# A nanobody against a VapC family toxin

A helical glutamine, flanked in sequence by valine and leucine, marks the site studied here on a bacterial VapC family toxin from a type II toxin-antitoxin system. The binder is a nanobody of 124 residues.

Target sequence: MKEYLLDTHTFLWSVSEPSKLSEKASEIIRDVSNVLYLSSASVWEIVIKHSLNRLEKTRHIEDIREFINDCIVQLQVTPLAITVADVLELSKLPYIHKDPFDRILVAQARVHDLTIITKDSSISRYKVRMVW

Starting binder: QVQLVESGGGLVQAGGSLRLSCAASERSVSYNPMGWFRQAPGKEREFVAAITYVLSITDYADSVKGRFTISRDNNKNTISLQMNSLKPEDTAVYYCAAFPLRYFDVSESSVAHWGQGTQVTVSS

Predicted starting complex, target first:
Amino acid sequence: MKEYLLDTHTFLWSVSEPSKLSEKASEIIRDVSNVLYLSSASVWEIVIKHSLNRLEKTRHIEDIREFINDCIVQLQVTPLAITVADVLELSKLPYIHKDPFDRILVAQARVHDLTIITKDSSISRYKVRMVW
Amino acid sequence: QVQLVESGGGLVQAGGSLRLSCAASERSVSYNPMGWFRQAPGKEREFVAAITYVLSITDYADSVKGRFTISRDNNKNTISLQMNSLKPEDTAVYYCAAFPLRYFDVSESSVAHWGQGTQVTVSS
Repeated sequence: MKEYLLDTHTFLWSVSEPSKLSEKASEIIRDVSNVLYLSSASVWEIVIKHSLNRLEKTRHIEDIREFINDCIVQLQVTPLAITVADVLELSKLPYIHKDPFDRILVAQARVHDLTIITKDSSISRYKVRMVW
Repeated sequence: QVQLVESGGGLVQAGGSLRLSCAASERSVSYNPMGWFRQAPGKEREFVAAITYVLSITDYADSVKGRFTISRDNNKNTISLQMNSLKPEDTAVYYCAAFPLRYFDVSESSVAHWGQGTQVTVSS
């Protein structure tokens, strides 16, 4: 059993475009013995982008709350709340890029000793484990 | 205990149409990807079509693309297979299948629950 944190794109691709997942990411996600976390930050990012009509594959969704809940069930992900300790970990991160959603995912992965499943190579510039 | 119950099979002339339905007995499988396989006499069971609950994403075997349409009714916890332009080669027992949650690859070995099957016979 290993524990992983999905980045926002990985989560969305898992339900909308699984062909965009690498073979390795797909294997990890399929394996029911692995624990998959979904950060509240990713849910927040999705809600914002949906409100702005910037998620093409989900723009026809009438009830974003129902969609997110259904995704959580379908992928059997464990929601991961953002704590003060998670946020304070940001103070230890260099300013490599400015995306606040990616930065909090890195912080949470470090606090909780998680490996991030992400295609975004910019994440590799932080001291955090990642896989793709 | 999960039961998948197929209906709608029968005898039809080549070029005709049939609509298969599959009802799942429990809500716990209503979120699972679901689909259809078929087995002709003397042949291996083969994939036909699948559909996910979230976003209703479909996948089809090449041999049925453009002729068959899979759909899902969230209110009735059922999937359907509309089969148009039927050919004698489509003659088979059609099985409803439910895949485990998290599955993206719709292979026979991945199926978690099978239905009992319904016969479709296409005469020339």

That glutamine, target Gln74, meets the binder's CDR2 and CDR3 loops, while CDR1 lies against target Asp70 and Val73. Numbering is sequential along each chain and follows no antibody scheme. Every structure and every verdict on binding is computed, not measured.

Each mutant carries swaps in the binder and is compared with the parent, the best design so far. Because swaps come in groups, their separate effects can only be inferred.

## The CDR2 and CDR3 contacts

Q: Following valine 54 to leucine and leucine 55 to lysine, how does predicted binding compare with the parent's?

A: It is worse. In the parent, binder Val54 nestles among target Val15, Phe67, Asp70, Cys71 and Gln74, and binder Leu55 lies against target Ser16, Thr58, Ile61 and Phe67. The mutant cannot be placed reliably, but extra bulk and a charge may suit this partly nonpolar patch poorly.

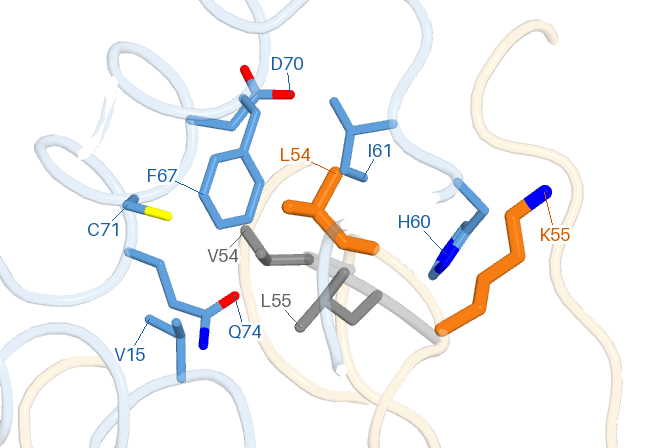
Valine 54 to leucine and leucine 55 to lysine, overlaid on the parent's pose, with old side chains gray, new ones orange and target residues, including Val15 and Phe67, blue. The close-ups each come from a single predicted structure, whose polar contacts are dashed; the discussion ignores those that don't recur across predictions.

Q: Which way does predicted affinity move with tyrosine 31 to histidine, leucine 101 to glycine and phenylalanine 104 to leucine?

A: It stays about level, and the parent is kept. Binder His31 gains a hydrogen bond to target Asp70. Binder Gly101 only grazes target Gln74 and Gln76, position 104 leaves the target patch around Leu21 and Ile29, and binder Arg102 loses its hydrogen bond to target Ile29. Gain and losses may cancel.

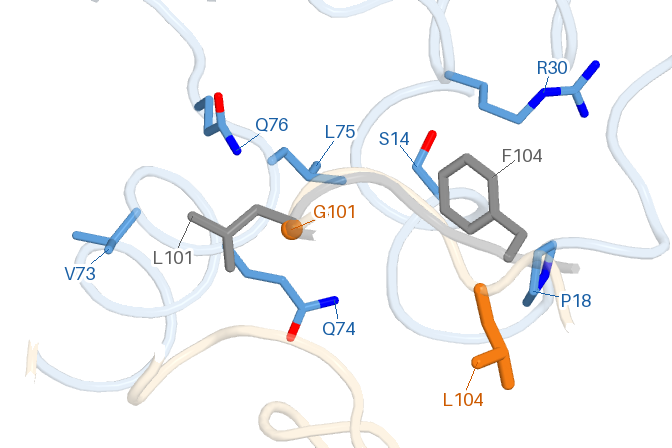
Phenylalanine 104 to leucine and leucine 101 to glycine, with target Pro18, Arg30, Gln74 and Gln76.

Q: Do tyrosine 53 to arginine and leucine 55 to glycine improve predicted binding?

A: No, it worsens. The parent's Tyr53 rests on target Asp70, and its Leu55 reaches target Ile61 and Phe67. Glycine has no side chain to cover that surface, a plausible cost, though the mutant's placement is uncertain.

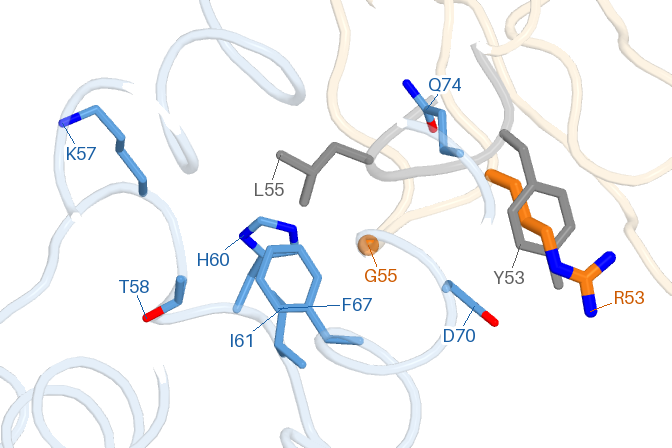
Leucine 55 to glycine and tyrosine 53 to arginine, with target Ile61, Phe67 and Asp70.

Q: In which direction should arginine 102 to leucine and phenylalanine 104 to glutamine shift affinity?

A: Downward; predicted affinity drops. The parent's Arg102 hydrogen-bonds to the target backbone at Ile29, Asp31, Asn34, Leu75 and Gln76, while its Phe104 covers target Pro18, Leu21 and Ile29. No dependable model of the mutant emerges, but a leucine side chain cannot donate hydrogen bonds, and glutamine offers less nonpolar surface.

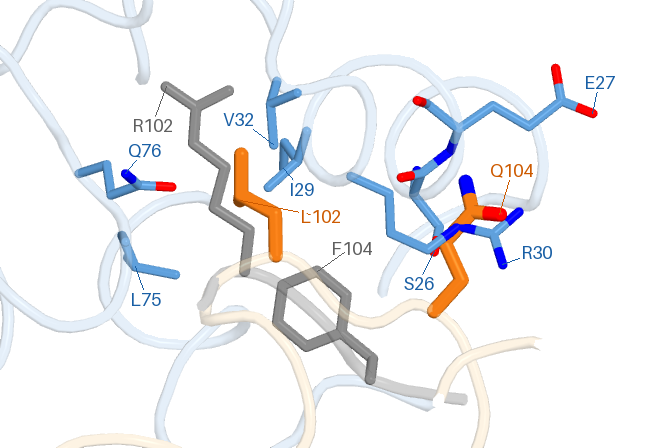
Arginine 102 to leucine and phenylalanine 104 to glutamine, overlaid on the parent's pose, with target Ile29, Arg30 and Leu75.

Q: Do tyrosine 53 to threonine and aspartate 105 to serine raise, lower or preserve predicted binding?

A: They lower it sharply. The parent's Tyr53 leans on target Asp70, and its Asp105 just brushes target Arg30. The mutant has no trustworthy placement, and these modest contacts do not explain so large a fall.

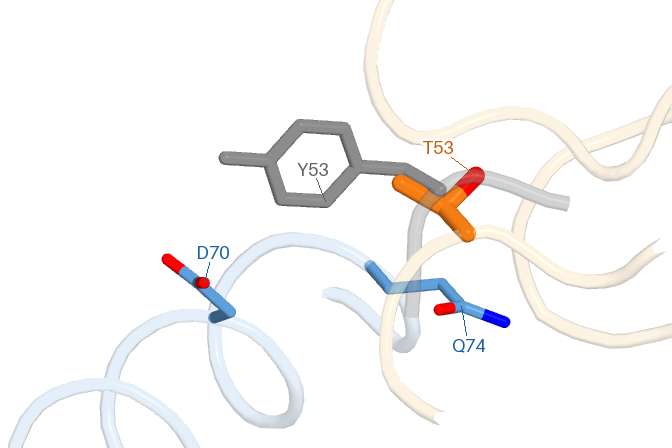
Tyrosine 53 to threonine, with target Asp70 and Gln74.

## The target's Asp70 helix and nearby backbone

Q: Are tyrosine 31 to histidine and isoleucine 57 to valine favourable or unfavourable for predicted binding?

A: Favourable, and this mutant becomes the parent. Binder His31 keeps tyrosine's contacts with target Asp70 and Val73 and adds a hydrogen bond to the aspartate. Binder Val57 touches target Ser16 as isoleucine did. The new bond is the likelier cause, and it also appears in the earlier His31 mutant, where losses elsewhere may mask it.

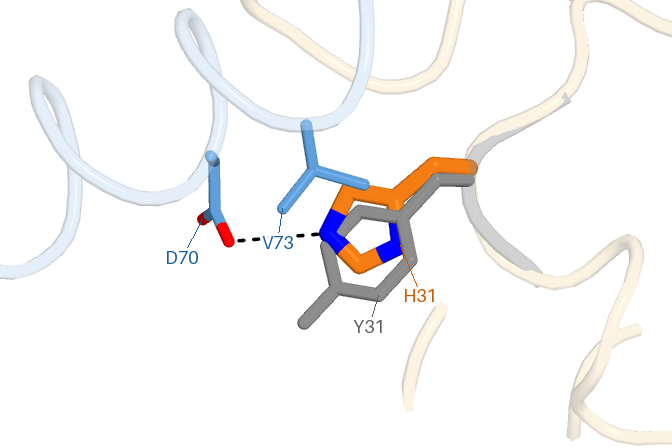
Tyrosine 31 to histidine, with target Asp70 and Val73.

Q: After threonine 52 to histidine, tyrosine 53 to proline and arginine 102 to asparagine, how does the mutant compare with the parent?

A: It is predicted to bind far worse, and its position is unresolved. Asparagine is probably too short to span the target backbone from Asp31 to Gln76 as binder Arg102 does. The other swaps may disturb CDR2 beside target Asp70 and Gln74.

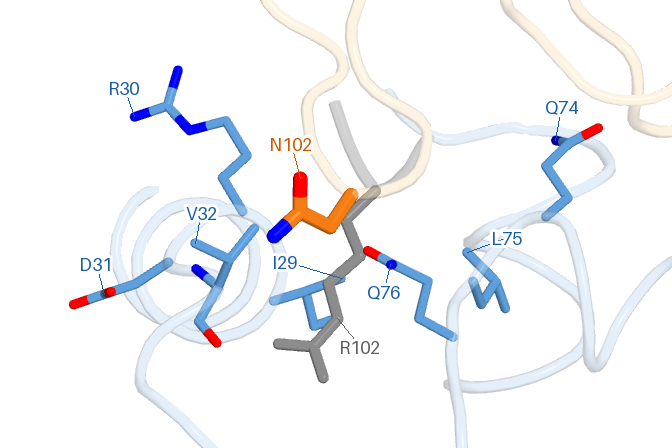
Arginine 102 to asparagine, overlaid on the parent's pose, with target Asp31, Leu75 and Gln76.

Q: Where does computed affinity move with histidine 31 to phenylalanine and valine 54 to isoleucine?

A: Steeply downward. Phenylalanine cannot reproduce the hydrogen bond from binder His31 to target Asp70. Isoleucine, like leucine earlier, may crowd valine's niche between target Val15, Phe67 and Cys71. Without a reliable structure for the mutant, both ideas remain tentative.

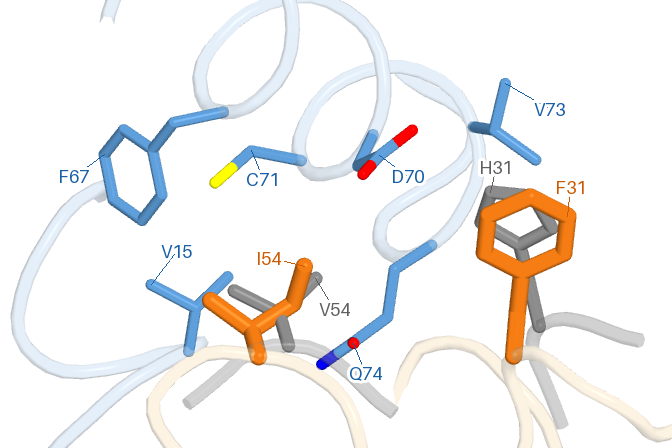
Valine 54 to isoleucine and histidine 31 to phenylalanine, with target Val15, Phe67 and Asp70.

Q: Do threonine 52 to glutamine, arginine 102 to asparagine and aspartate 105 to glutamate strengthen predicted binding?

A: No, it is far weaker, with no settled arrangement on the target. In this parent, binder Thr52 skims target Gln74 and binder Asp105 forms a salt bridge with target Arg30. Glutamate keeps the charge, so suspicion falls more on losing the reach of binder Arg102 to the target backbone.

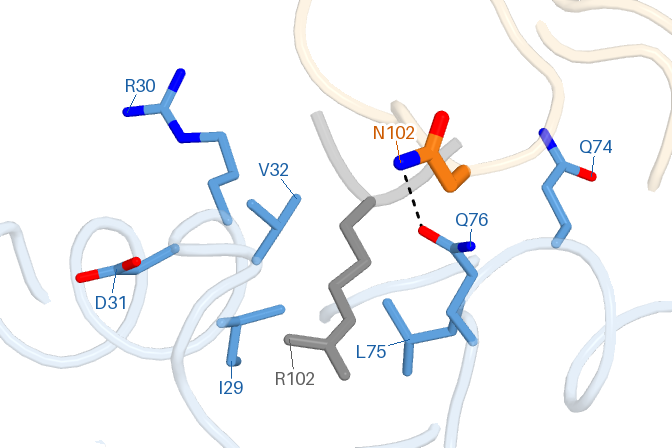
Arginine 102 to asparagine, with target Ile29, Asp31 and Leu75.

## The surface around target Ile29 and Arg30

Q: Which way should serine 56 to leucine, tyrosine 103 to leucine and phenylalanine 104 to leucine shift affinity?

A: Upward; predicted affinity rises, and all three swaps carry forward. Binder Tyr103 touches only target Arg30, whereas Leu103 also reaches target Ser14, Leu21, Ser26 and Ile29. A better fit to this partly nonpolar patch probably helps.

Binder Phe104, which in this parent contacts only target Pro18, gives way to a leucine whose backbone hydrogen-bonds to target Arg30. Binder position 56 makes no lasting contact either way. The gain comes although binder Asp105 trades its salt bridge for simple contact and binder Arg102 loses its bond to target Gln76.

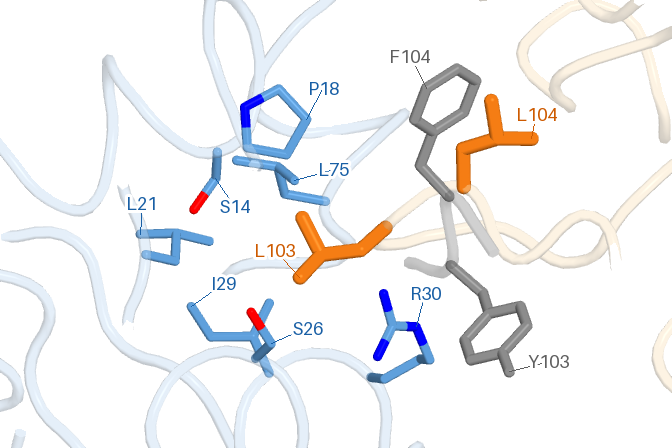
Tyrosine 103 to leucine and phenylalanine 104 to leucine, with target Pro18, Leu21, Ile29 and Arg30.

Q: Do proline 100 to arginine and alanine 112 to valine raise, lower or preserve modelled binding?

A: They raise it, giving a new parent. Neither old residue holds the target steadily, nor does binder Val112, and binder Arg100 merely grazes target Val32. The binder's backbone gains a hydrogen bond from Tyr53 to target Gln74 and loses that from Leu104 to target Arg30. These contacts do not clearly explain the gain, though removing proline may let CDR3 settle differently.

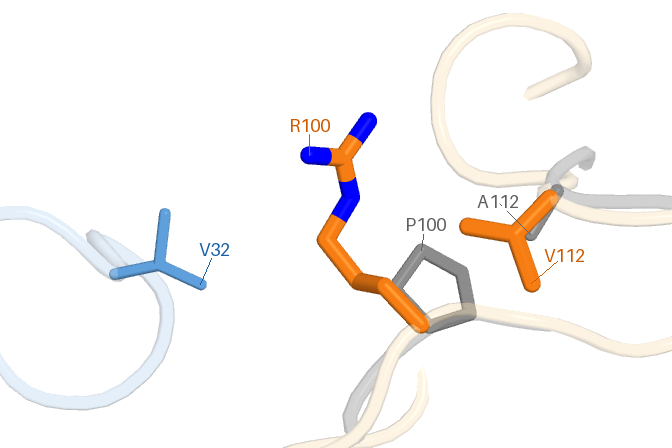
Proline 100 to arginine and alanine 112 to valine, with target Val32.

Q: Are leucine 55 to glycine, arginine 100 to proline and leucine 103 to phenylalanine favourable or unfavourable for predicted binding?

A: Strongly unfavourable. Binder Gly55 gives up leucine's contacts with target Val15, Ser16 and Phe67, and binder His31 and Tyr53 lose their hydrogen bonds. Binder Phe103 keeps leucine's partners and adds target Pro18, so the glycine or the restored proline seems more likely to be responsible.

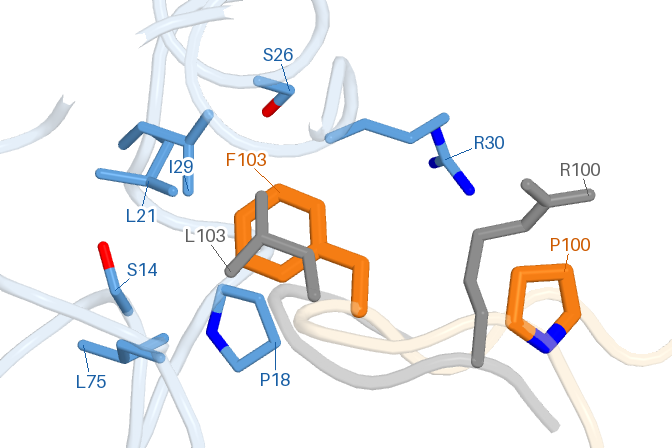
Leucine 103 to phenylalanine and arginine 100 to proline, with target Pro18, Leu21 and Ile29.

Q: Following threonine 52 to asparagine and leucine 103 to alanine, how does computed binding compare with the parent's?

A: It is much worse. Binder Asn52 gains a hydrogen bond to the backbone of target Val15, but binder Ala103 loses hold of the patch around target Leu21 and Ile29, probably because it is too small. Binder Arg100 also bonds to the backbone of target Arg30, bringing like charges close.

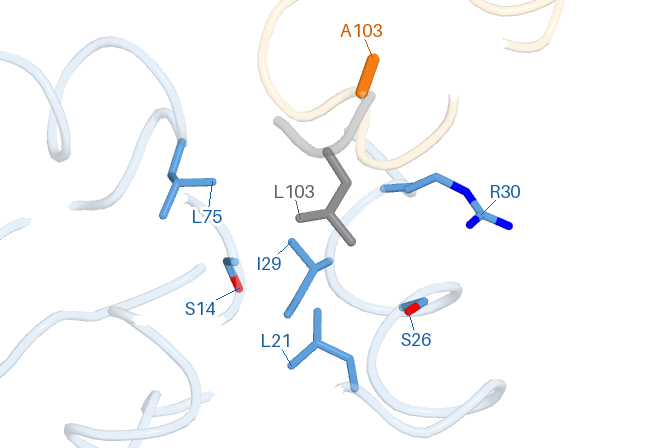
Leucine 103 to alanine, with target Leu21, Ile29 and Arg30.

Q: Which way does predicted affinity move with leucine 101 to isoleucine and aspartate 105 to asparagine?

A: Sharply downward. Binder Leu101 sits against target Gln74 and Gln76, which isoleucine hardly reaches, and binder Arg102 loses its backbone bond to target Gln74 while regaining a bond to Gln76. Binder Asn105 still touches target Arg30, but without a complementary charge. Either altered branching or lost charge could matter.

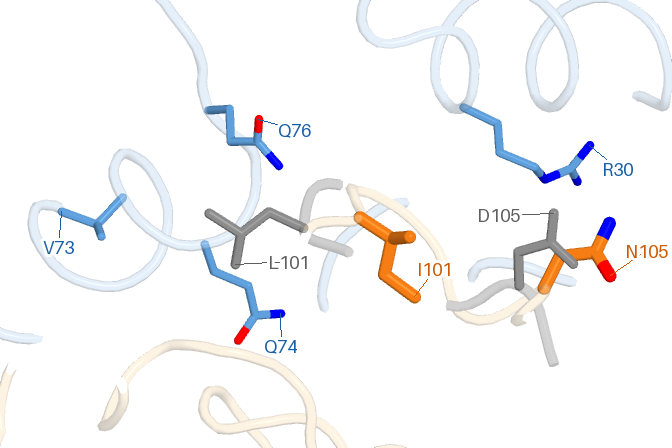
Leucine 101 to isoleucine and aspartate 105 to asparagine, with target Arg30, Gln74 and Gln76.

## Both sides of target Gln74

Q: Do tyrosine 53 to arginine and leucine 103 to histidine make predicted binding better?

A: No, it is far worse. Binder Arg53 gains a salt bridge with target Asp70 but lacks the parent's backbone bond to target Gln74. Binder His103 retains only target Arg30 among leucine's partners. The polar ring seems to fit poorly, and a new salt bridge evidently does not guarantee a better design.

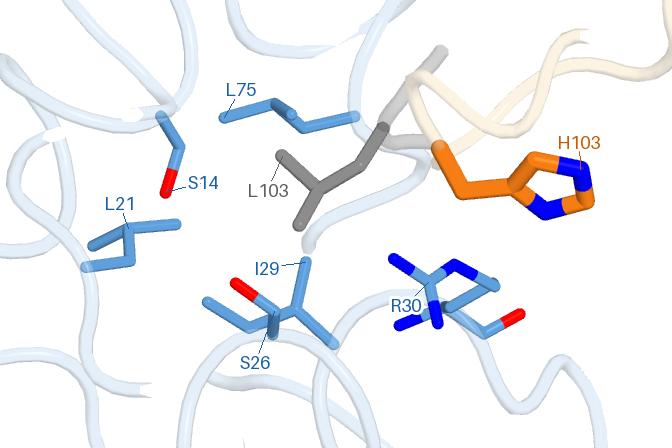
Leucine 103 to histidine, with target Leu21, Ile29 and Arg30.

Q: In which direction should valine 54 to histidine, arginine 102 to histidine and leucine 103 to serine shift affinity?

A: Downward; predicted affinity falls greatly, and the binder cannot be positioned with confidence. Histidine may overfill valine's niche by target Phe67 and fall short of arginine's backbone partners, while serine probably leaves target Leu21 and Ile29 uncovered.

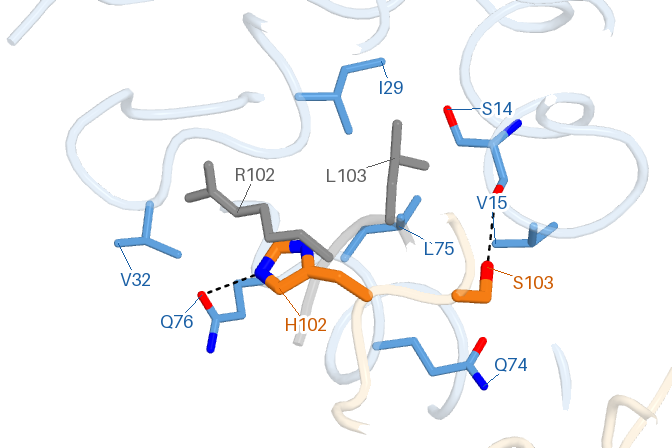
Arginine 102 to histidine and leucine 103 to serine, with target Ser14, Ile29 and Leu75.

Q: Do threonine 52 to tyrosine and arginine 102 to lysine raise, lower or preserve expected binding?

A: They lower it greatly. Binder Lys102 keeps hydrogen bonds to target Asp31 and Asn34 but loses those to Ile29, Gln74 and Leu75. This suggests that charge alone cannot replace arginine's broad, forked array of donors. Binder Tyr52 may contribute too, since it settles against target Gln74 while binder Val54 and Leu55 lose target Val15.

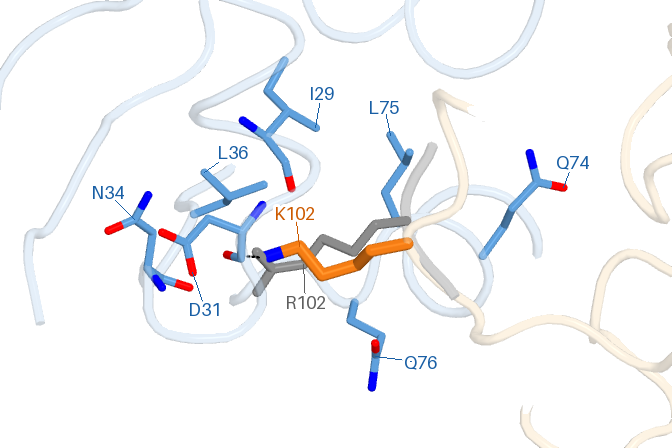
Arginine 102 to lysine, with target Ile29, Asp31, Asn34 and Leu75.

Q: Are tyrosine 53 to serine and leucine 55 to tyrosine favourable or unfavourable for computed binding?

A: Unfavourable. Binder Ser53 hydrogen-bonds to target Gln74 but leaves Asp70. Binder Tyr55 keeps leucine's partners and bonds to the backbone of target Lys57, and binder Asp105 regains its salt bridge. However, binder Val54 loses target Val15 and binder Arg102 no longer lies against target Ile29, so lost packing may outweigh the polar gains.

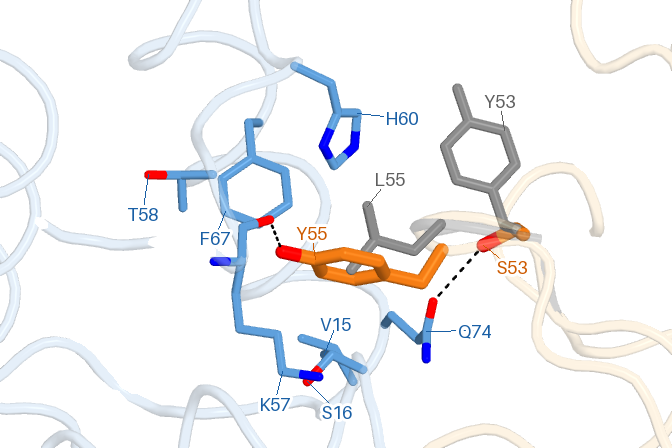
Leucine 55 to tyrosine and tyrosine 53 to serine, with target Val15, Lys57, Phe67 and Gln74.

## The whole interface

The best design is predicted to bind far better than the start, and its interface is modelled with confidence. It carries tyrosine 31 to histidine, serine 56 to leucine, isoleucine 57 to valine, proline 100 to arginine, tyrosine 103 to leucine, phenylalanine 104 to leucine and alanine 112 to valine.

Final binder: QVQLVESGGGLVQAGGSLRLSCAASERSVSHNPMGWFRQAPGKEREFVAAITYVLLVTDYADSVKGRFTISRDNNKNTISLQMNSLKPEDTAVYYCAAFRLRLLDVSESSVVHWGQGTQVTVSS

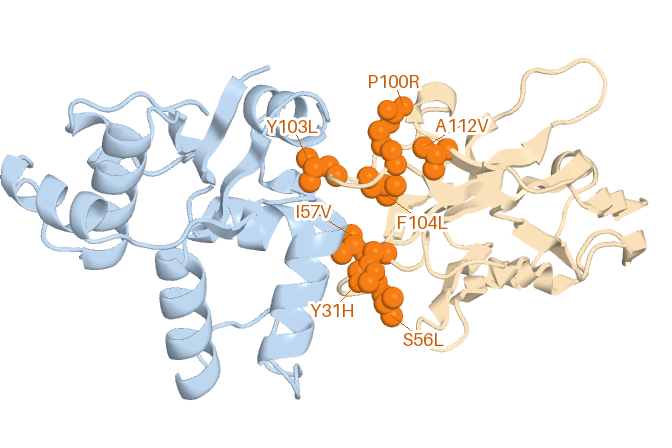
The final complex, with the target pale blue, the binder pale orange and side chains that differ from the start as orange spheres.

In the binder's CDR3, the predictions favour arginine at 102 to bond with the target backbone and leucine at 103 to cover target Leu21 and Ile29. They also support keeping binder Leu101 beside target Gln74 and binder Asp105 beside target Arg30.

In the other binder loops, they favour His31 as a hydrogen-bond partner for target Asp70, aromatic Tyr53 against the same residue, and compact Val54 with nonpolar Leu55 against target Val15 and Phe67. The swaps at binder positions 56, 57, 100, 104 and 112 accompany gains, but their own value is unclear.

The predictions argue against replacing binder Arg102, even with lysine, enlarging Val54, putting glycine or a charge at 55, and placing small or polar side chains at 103. Each of these lessons rests on combined swaps, and together they suggest that a new polar contact seldom repays the loss of close packing on this target.